# An antibody Fv against a Tox-MPTase4 domain

The starting design is an antibody Fv, a paired heavy chain (HC) and light chain (LC), with no well-defined placement on its target, a Tox-MPTase4 domain-containing protein from Alphaproteobacteria. All structures and binding effects described here are computed, and none has been measured.

Target sequence: MGYKMKSSVAKIIIENGLVEKKALPPGIQGVTYNDGTIAIDKNLSPVQQKIALSHERVHRDQILRGDLSYDDENIYWKGKKYPRKNMKEGFPKLEWEAEAYKKQSKK

Starting design: VH: EVQLQQSGAELVKPGASVKLSCTASGFTFTDYDMHWVKQRPEKGLEWIGRIDPADGSTKYDPKFQDKATITADTSSNTAYLQLSSLTSEDTAVYYCAGKKTSALEYWGQGTTLTVSS VL: DIQMTQSPASLSASVGETVTITCRASGNPDLLVAWYQQKQGKSPQLLVYNIRHLADGVPSRFSGSGSGTQYSLKINSLQPEDFGSYYCQHLWSPPYTFGGGTKLEIK

Structure prediction before any mutation:
């Protein structure tokens, strides 16, 4: 199971940003959008939702500080382009995912 | 710093072909997508297409699919725009622009193409 | 394919006024909207990317906003150097189309 960048309508959110719980595609636990809003799979257990949220908040911080962005073709990390066709998104060895897995809640 | 230097003005006859160039300096050429933009007199900007120099892949606006061919030479840090079967509608200024992540950050000075009999 | 409809096509204003230019996208560009300024006889220059991020050296009187399919560029307290043409562009997926432009003239 993994985390993936997806597109959505963006909103400007004060403090912790808008977090929505909704059904996500199979294998996707959470999504962080380019505006910093977050969607968490409503079908996860409460504990897993908390872990997924803490994971996606790292991606939000990466986006807001300017290290992470994406479009339909690519993920951009610290000024470098990573074509989405050449990767398995959510993979823990991806540099932006490694930070998220390291910093996410364990409980 | 990043600079994009475009080739000089061209005066060509209808039916001919032309190849415009855009030479980049001050950055790693394969880190940027190179875009081409057309601007006719008193008209807006029209996106023609782009090339990713790292793998040579291209994308075009359908309006230009049969008019334009974009190539790149990584050994010379140069992108090219070839325009075929020229007509008076191709008279314009042509810009190259570099996109690293989020927008067309760096622009060449433009090349004026005049198609006249 | 996403088309950008920009308005107004022309705008007259005085130094010190505040103006707003808008773009409507025919499909959701996921906040990947940029704004460019073109002074007469010059190449376009990036002003704003990802809806609200100012390019280096752009004065804070420029601001971008938007969500979904509606995007705006606001120029507070116009200066003489702000007159020229303005274009929006979406950068979600090819073709990366421009709006029709807005010519901002001194009244």
């Amino acid at each position: 199971m993994g985390y993936k960048m997806k597109s959505s309508v963006a909103k400007i959110i004060i403090e912790n940003g808008l977090v929505e719980k909704k059904a996500l595609p199979p294998g996707i636990q959470g999504v962080t959008y380019n505006d910093g809003t977050i969607a968490i799979d409503k079908n996860l257990s409460p504990v897993q939702q908390k872990i997924a949220l803490s994971h996606e908040r790292v991606h939000r911080d990466q986006i807001l500080r300017g290290d992470l962005s994406y479009d339909d073709e690519n993920i951009y990390w610290k000024g470098k382009k990573y074509p989405r066709k050449n990767m398995k998104e959510g993979f823990p060895k991806l540099e932006w995912e490694a930070e998220a897995y390291k910093k996410q809640s364990k409980k | 710093e990043v600079q994009l230097q475009q080739s000089g003005a061209e005066l060509v006859k209808p039916g001919a072909s032309v190849k415009l160039s855009c030479t980049a300096s001050g950055f790693t050429f394969t880190d940027y997508d190179m875009h081409w933009v057309k601007q006719r007199p008193e008209k807006g900007l029209e996106w023609i297409g782009r090339i990713d120099p790292a793998d040579g892949s291209t994308k075009y606006d359908p309006k230009f699919q049969d008019k334009a061919t974009i190539t790149a030479d990584t050994s010379s840090n140069t992108a090219y725009l070839q325009l075929s079967s020229l007509t008076s509608e191709d008279t314009a200024v042509y810009y190259c622009a570099g996109k690293k992540t989020s927008a067309l950050e760096y622009w060449g000075q433009g090349t004026t193409l005049t198609v006249s009999s | 394919d996403i088309q950008m409809t920009q308005s107004p096509a022309s705008l007259s204003a005085s130094v010190g006024e505040t103006v707003t230019i808008t773009c409507r996208a025919s499909g959701n560009p996921d906040l990947l909207v940029a704004w460019y300024q073109q002074k007469q006889g010059k190449s376009p220059q990036l002003l704003v990317y990802n809806i609200r991020h100012l390019a280096d050296g752009v004065p804070s009187r420029f601001s971008g906003s938007g969500s979904g399919t509606q995007y705006s560029l606001k120029i507070n307290s116009l200066q003489p150097e702000d007159f020229g043409s303005y274009y929006c562009q979406h950068l979600w997926s090819p073709p990366y189309t421009f709006g029709g432009g807005t010519k901002l003239e001194i009244k």

Numbering is sequential along each chain rather than by an antibody scheme. Binder residues carry the prefix HC or LC, and unprefixed residues belong to the target. Each mutant is made from, and compared with, the best design so far.

## The CDR3 loops and their neighbors

The first mutant changes LC Pro94 to Asn in CDR-L3. As with every residue of the unplaced starting design, the proline has no assignable contacts. The mutant is predicted to bind more weakly. It too lacks a clear placement, so contacts offer no explanation.

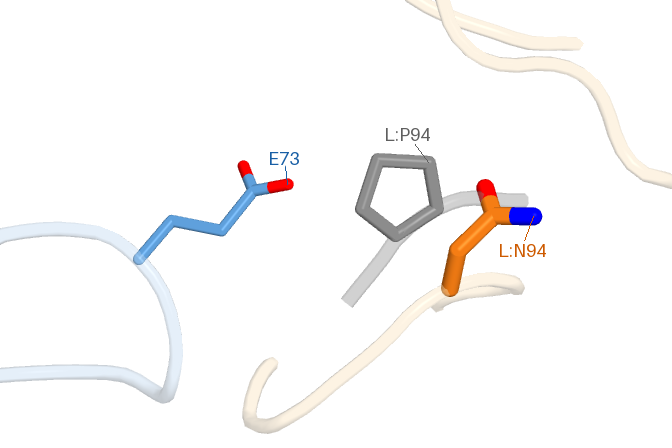
LC Pro94 to Asn near Glu73, with the old side chain gray, the new one orange and target residues blue. These views use one predicted model apiece and draw its polar contacts as dashes; some don't hold up in repeat predictions, and the text doesn't count them.

In CDR-H3, the edit HC Thr101 to Ser removes a methyl group from a residue with no established partner. It is predicted to be neutral. The serine rests against Tyr76, but that contact brings no evident advantage.

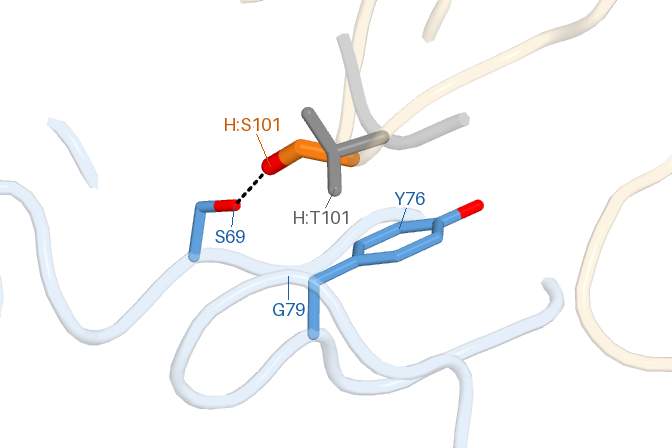
HC Thr101 to Ser, with Ser69, Tyr76 and Gly79.

Another mutant combines HC Thr101 to Tyr with LC Arg52 to Val in CDR-L2, where the arginine also has no known partner. Predicted affinity is lower. No reliable pose emerges, and the added ring cannot be judged apart from the lost charge.

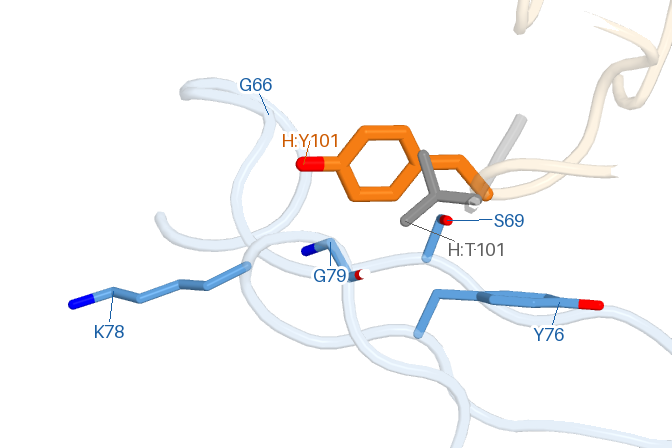
HC Thr101 to Tyr, with Ser69, Tyr76, Lys78 and Gly79.

LC Leu32 to Phe puts an aromatic ring in CDR-L1, replacing a side chain whose contacts are undefined. The result is a poorer predicted binder. Its placement remains uncertain, and so does the cause.

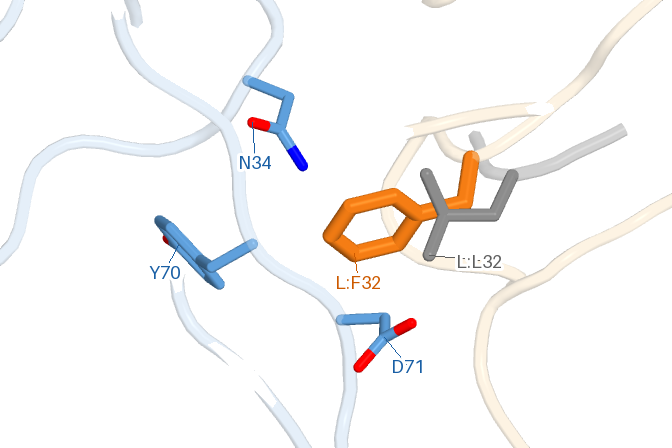
LC Leu32 to Phe, with Asn34, Tyr70 and Asp71.

## CDR-L1 and CDR-L3

LC Asp30 to Asn exchanges a CDR-L1 carboxylate, again without assigned contacts, for an amide of similar size. This mutant is predicted to bind more tightly and becomes the best design so far. The Fv now has a defined pose, in which the asparagine grazes Asn34. Losing a negative charge plausibly helps on a surface bearing Asp35, Asp71 and Asp72, and the amide can also donate hydrogen bonds.

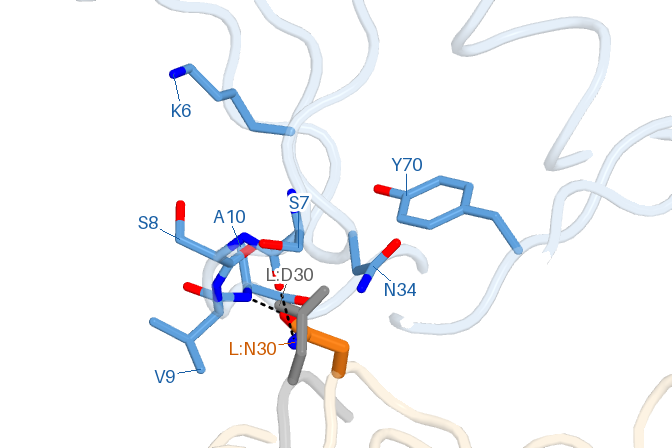
LC Asp30 to Asn, with Asn34, Tyr70 and the stretch from Lys6 to Ala10.

In this pose LC Pro94 lies against Glu73. Changing LC Pro94 to Glu is predicted to be strongly deleterious, and the defined pose disappears. Repulsion between the glutamates is a likely contributor, although the earlier loss with uncharged Asn suggests that charge is not the only consideration here.

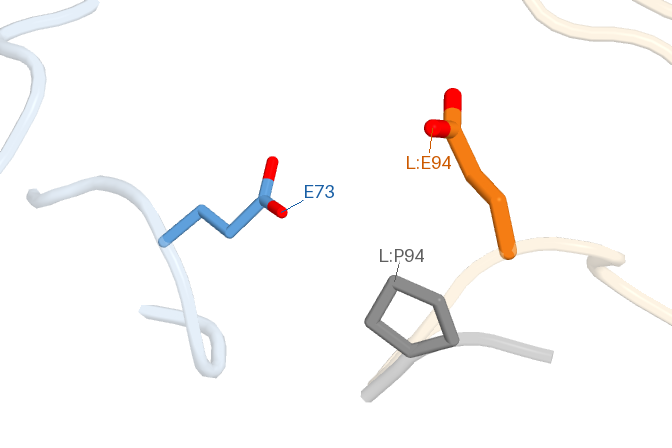
LC Pro94 to Glu beside Glu73.

Nearby in CDR-L3, LC Tyr96 hydrogen-bonds to Glu73. With LC Tyr96 to Glu, predicted affinity falls and the placement again becomes uncertain. The edit puts an acid where a hydrogen-bond donor faced another acid, which probably makes the approach unfavorable.

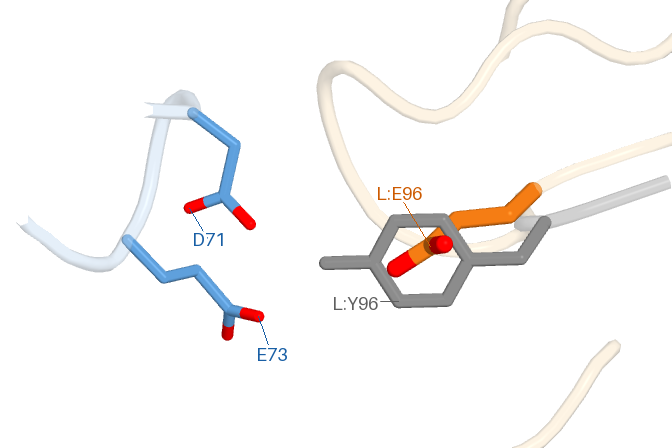
LC Tyr96 to Glu, with Asp71 and Glu73.

LC Trp92 lies across Tyr70, Asp71 and Asp72, and its backbone hydrogen-bonds to that of Asp72. The mutant with LC Trp92 to Arg is predicted to bind about as well, and is not kept. The pose shifts, but the backbone bond survives, and the arginine both packs against Asp72 and forms a salt bridge with it. Charge pairing appears to compensate for the broader contact of the indole ring.

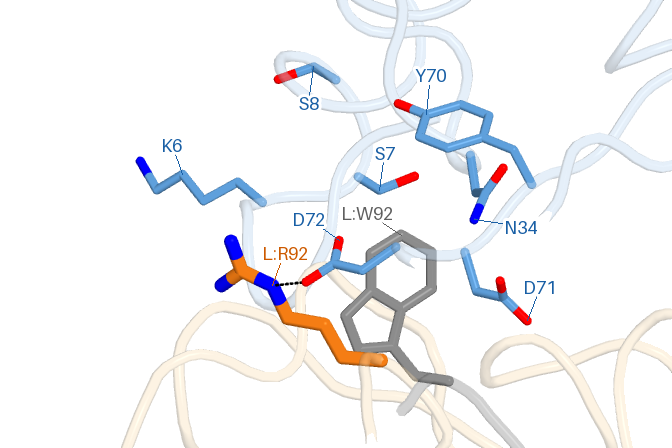
LC Trp92 to Arg, with Asn34, Tyr70, Asp71 and Asp72.

## The heavy-chain loops and CDR-L1

HC Lys100 in CDR-H3 contacts Gly79, whereas LC Leu31 in CDR-L1 has no persistent partner. A mutant carrying HC Lys100 to Leu and LC Leu31 to Trp is a much poorer predicted binder, with no dependable pose. The lost positive charge, the added bulk or both could be responsible.

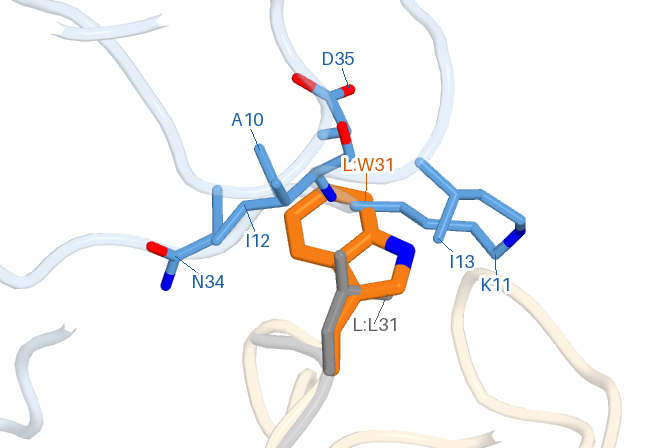
LC Leu31 to Trp laid onto the earlier design's pose, with Ala10 to Ile13, Asn34 and Asp35.

In CDR-H2, HC Ser57 only brushes Lys85. HC Ser57 to Trp leaves predicted affinity essentially unchanged and is not retained. The ring packs against Lys85 as the pose shifts, so a fuller local contact need not improve the interface as a whole.

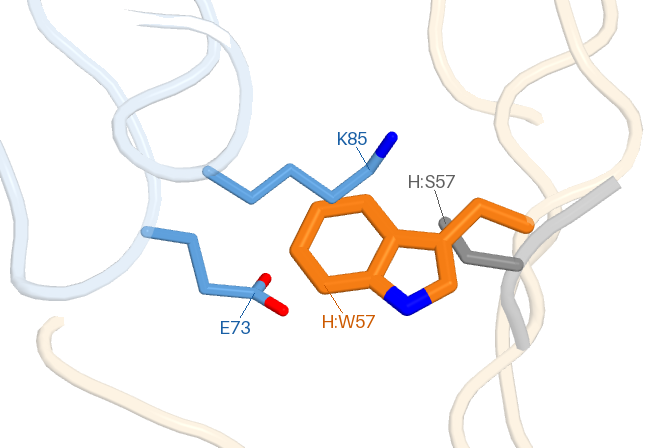
HC Ser57 to Trp, with Glu73 and Lys85.

LC Pro29 to Arg alters a CDR-L1 residue that makes no lasting contact with the target. The mutant is predicted to bind far more tightly and is now the best design so far. The arginine itself only skims Asp35, but the Fv repositions. LC Asn30 now packs against Tyr33 and hydrogen-bonds to Tyr70 and the backbone of Asn34. An unfavorable approach of HC Asp33 to Glu73 disappears, as do the contacts of HC Lys100 with Gly79 and LC Leu32 with Asp71. Removing the rigid proline may let the loop seat its neighboring asparagine better.

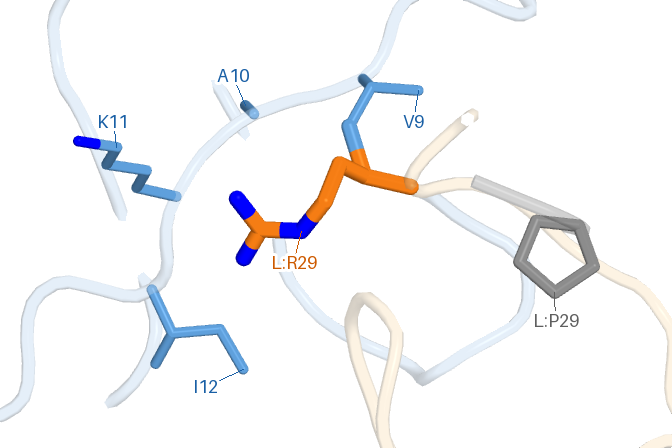
LC Pro29 to Arg, with the old binder laid onto the new pose and Val9, Ala10, Lys11 and Ile12 drawn.

The next mutant pairs HC Ser102 to Phe, at a CDR-H3 position in slight contact with Ser69, with LC Arg29 to Lys, at the edge of Asp35. Together the edits are predicted to be deleterious. The lysine keeps the marginal contact with Asp35, while the phenylalanine merely grazes Gly79. The ring seems to find little to pack against, but neither edit is tested alone.

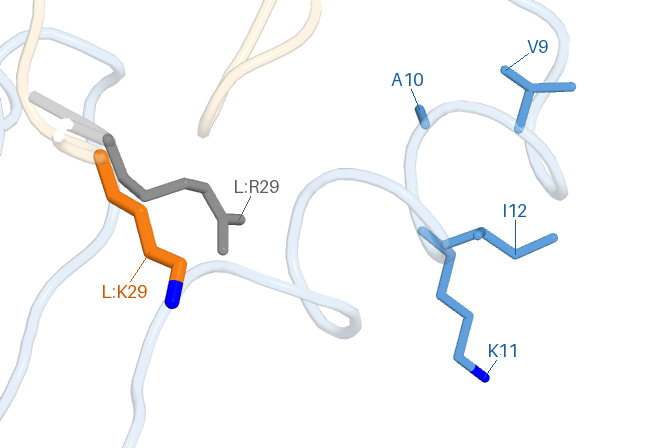
LC Arg29 to Lys, with Val9, Ala10, Lys11 and Ile12.

HC Thr101 now packs against Tyr76 and Gly79, next to the light touch of HC Ser102 on Ser69. Combining HC Thr101 to Ser with HC Ser102 to Asp is predicted to be neutral, and neither edit is carried forward. HC Ser101 keeps only Gly79, while HC Asp102 hydrogen-bonds to Ser69 and packs against it and Tyr76. LC Leu32 also regains Asp71. The contacts appear to be redistributed without net benefit.

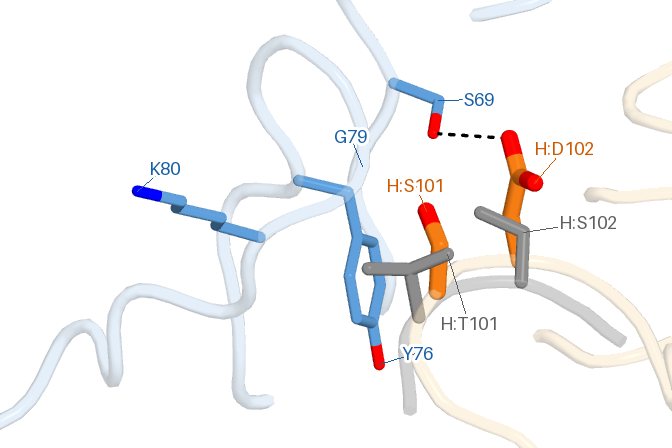
HC Thr101 to Ser and HC Ser102 to Asp, with Ser69, Tyr76, Gly79 and Lys80.

LC Arg29 to Tyr replaces the charged side chain that skims Asp35 with an uncharged ring. Predicted affinity is about the same, so the arginine stays. The tyrosine touches Asp35 just as lightly. This suggests that the earlier gain owes more to replacing proline, or to having a large side chain here, than to positive charge.

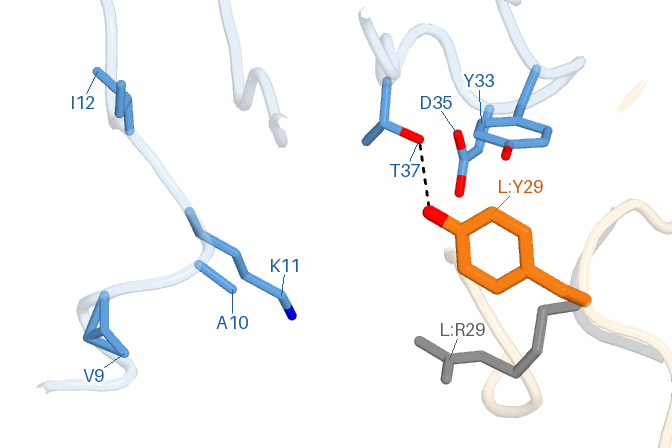
LC Arg29 to Tyr, with Tyr33, Asp35, Thr37 and Val9 to Ile12.

## CDR-L3 and the acidic loop

In the current pose, LC Pro94 has no consistent partner and LC Tyr96 only grazes Asp71. A mutant with LC Pro94 to Ser and LC Tyr96 to Val is a better predicted binder and takes over as the best design so far. Neither new residue holds a contact with the target, but LC Arg29 now forms a salt bridge with Asp35. The benefit is probably indirect, perhaps because these small, uncharged residues let the light chain settle differently. It cannot be assigned to either edit individually.

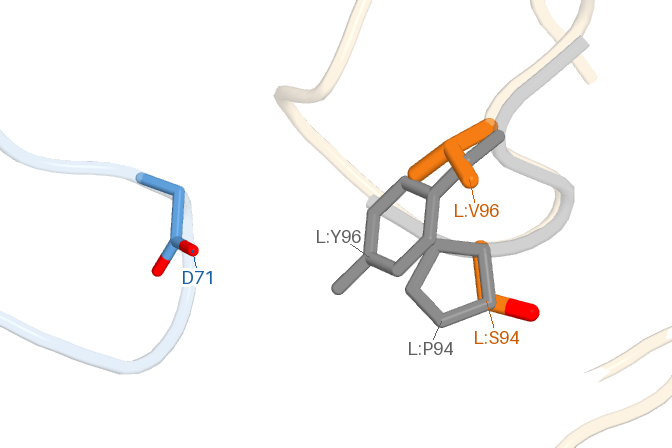
LC Tyr96 to Val and LC Pro94 to Ser, with Asp71.

LC Leu91 makes only a glancing contact with Asp71. LC Leu91 to Ser lowers predicted affinity. The serine keeps that contact, but LC Leu32 moves from Tyr70 to Ser69, HC Lys99 loses its hydrogen bond to Tyr76, and LC Ser93 leaves Asp72. A new salt bridge from LC Arg29 to Glu20 and a backbone hydrogen bond from LC Asn30 to Asn34 apparently do not compensate. The leucine may serve mainly to support the surrounding loops.

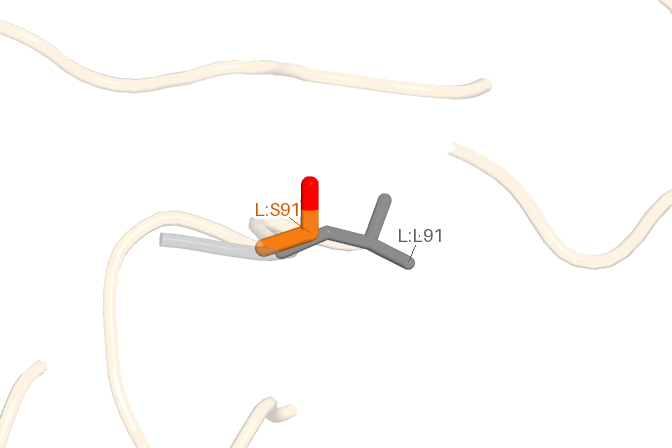
LC Leu91 to Ser, with no target residue close enough to be drawn.

LC Leu91 to Ile keeps the size and hydrophobicity of the side chain grazing Asp71 but moves its branch point. This mutant is predicted to bind more weakly. The slight contact with Asp71 persists, LC Asn30 gains the same backbone bond, and LC Leu32 again trades Tyr70 for Ser69. That shared rearrangement suggests that the particular shape of leucine helps hold CDR-L1 against Tyr70.

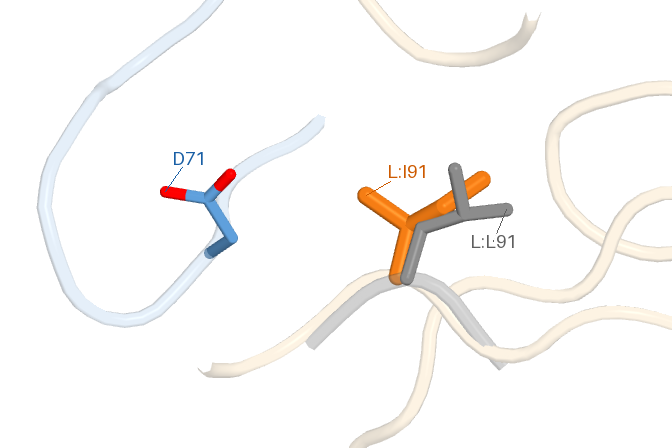
LC Leu91 to Ile, with Asp71.

## The interface as a whole

The best design overall carries LC Pro29 to Arg, LC Asp30 to Asn, LC Pro94 to Ser and LC Tyr96 to Val, with the heavy chain unchanged. It is predicted to bind far more tightly than the start, and its modelled interface is well defined.

Final design: VH: EVQLQQSGAELVKPGASVKLSCTASGFTFTDYDMHWVKQRPEKGLEWIGRIDPADGSTKYDPKFQDKATITADTSSNTAYLQLSSLTSEDTAVYYCAGKKTSALEYWGQGTTLTVSS VL: DIQMTQSPASLSASVGETVTITCRASGNRNLLVAWYQQKQGKSPQLLVYNIRHLADGVPSRFSGSGSGTQYSLKINSLQPEDFGSYYCQHLWSSPVTFGGGTKLEIK

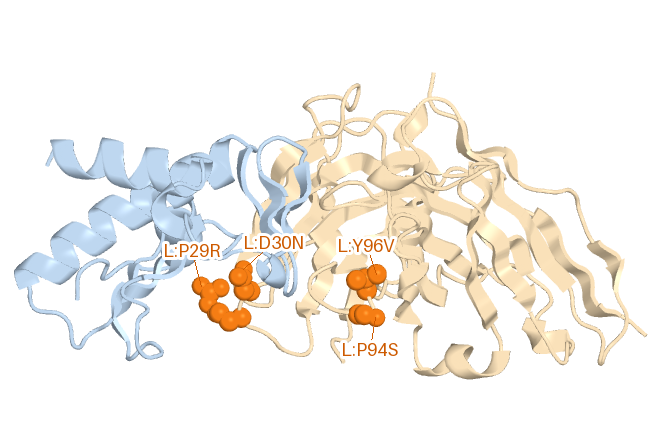
The whole final complex, with the target pale blue, the binder pale orange and side chains that differ from the start as orange spheres.

The predictions favor an interface led by CDR-L1. LC Asn30 supplies a neutral amide that hydrogen-bonds to Asn34 and Tyr70 and packs against Tyr33 and Tyr70. LC Leu32 covers Asn34 and Tyr70, and the backbone of LC Leu31 bonds to Asn34. LC Arg29 reaches Tyr33, Asp35 and Thr37, although tyrosine does about as well there before the CDR-L3 edits.

Around this center, LC Ile51 packs against Asn34 and Asp35, and the framework residues LC Ser67 and LC Gly68 also meet Asp35. LC Arg52 and LC His53 rest on the helical Leu64 and hydrogen-bond to the backbones of Asp35 and Ile63, respectively. LC Trp92 spans Tyr70 to Asp72, where arginine is a tolerated alternative. On the heavy chain, HC Asp33 and HC Asp52 pair with Lys81, HC Lys99 hydrogen-bonds to Tyr76, and HC Thr101 packs against Tyr76 and Gly79.

Behind these contacts, the predictions favor keeping LC Leu91 and using the small, uncharged pair LC Ser94 and LC Val96. They disfavor proline at LC position 29 and acids at LC positions 30, 94 and 96, near the target's acidic loops, and they give no support to adding aromatic bulk simply to enlarge the contact.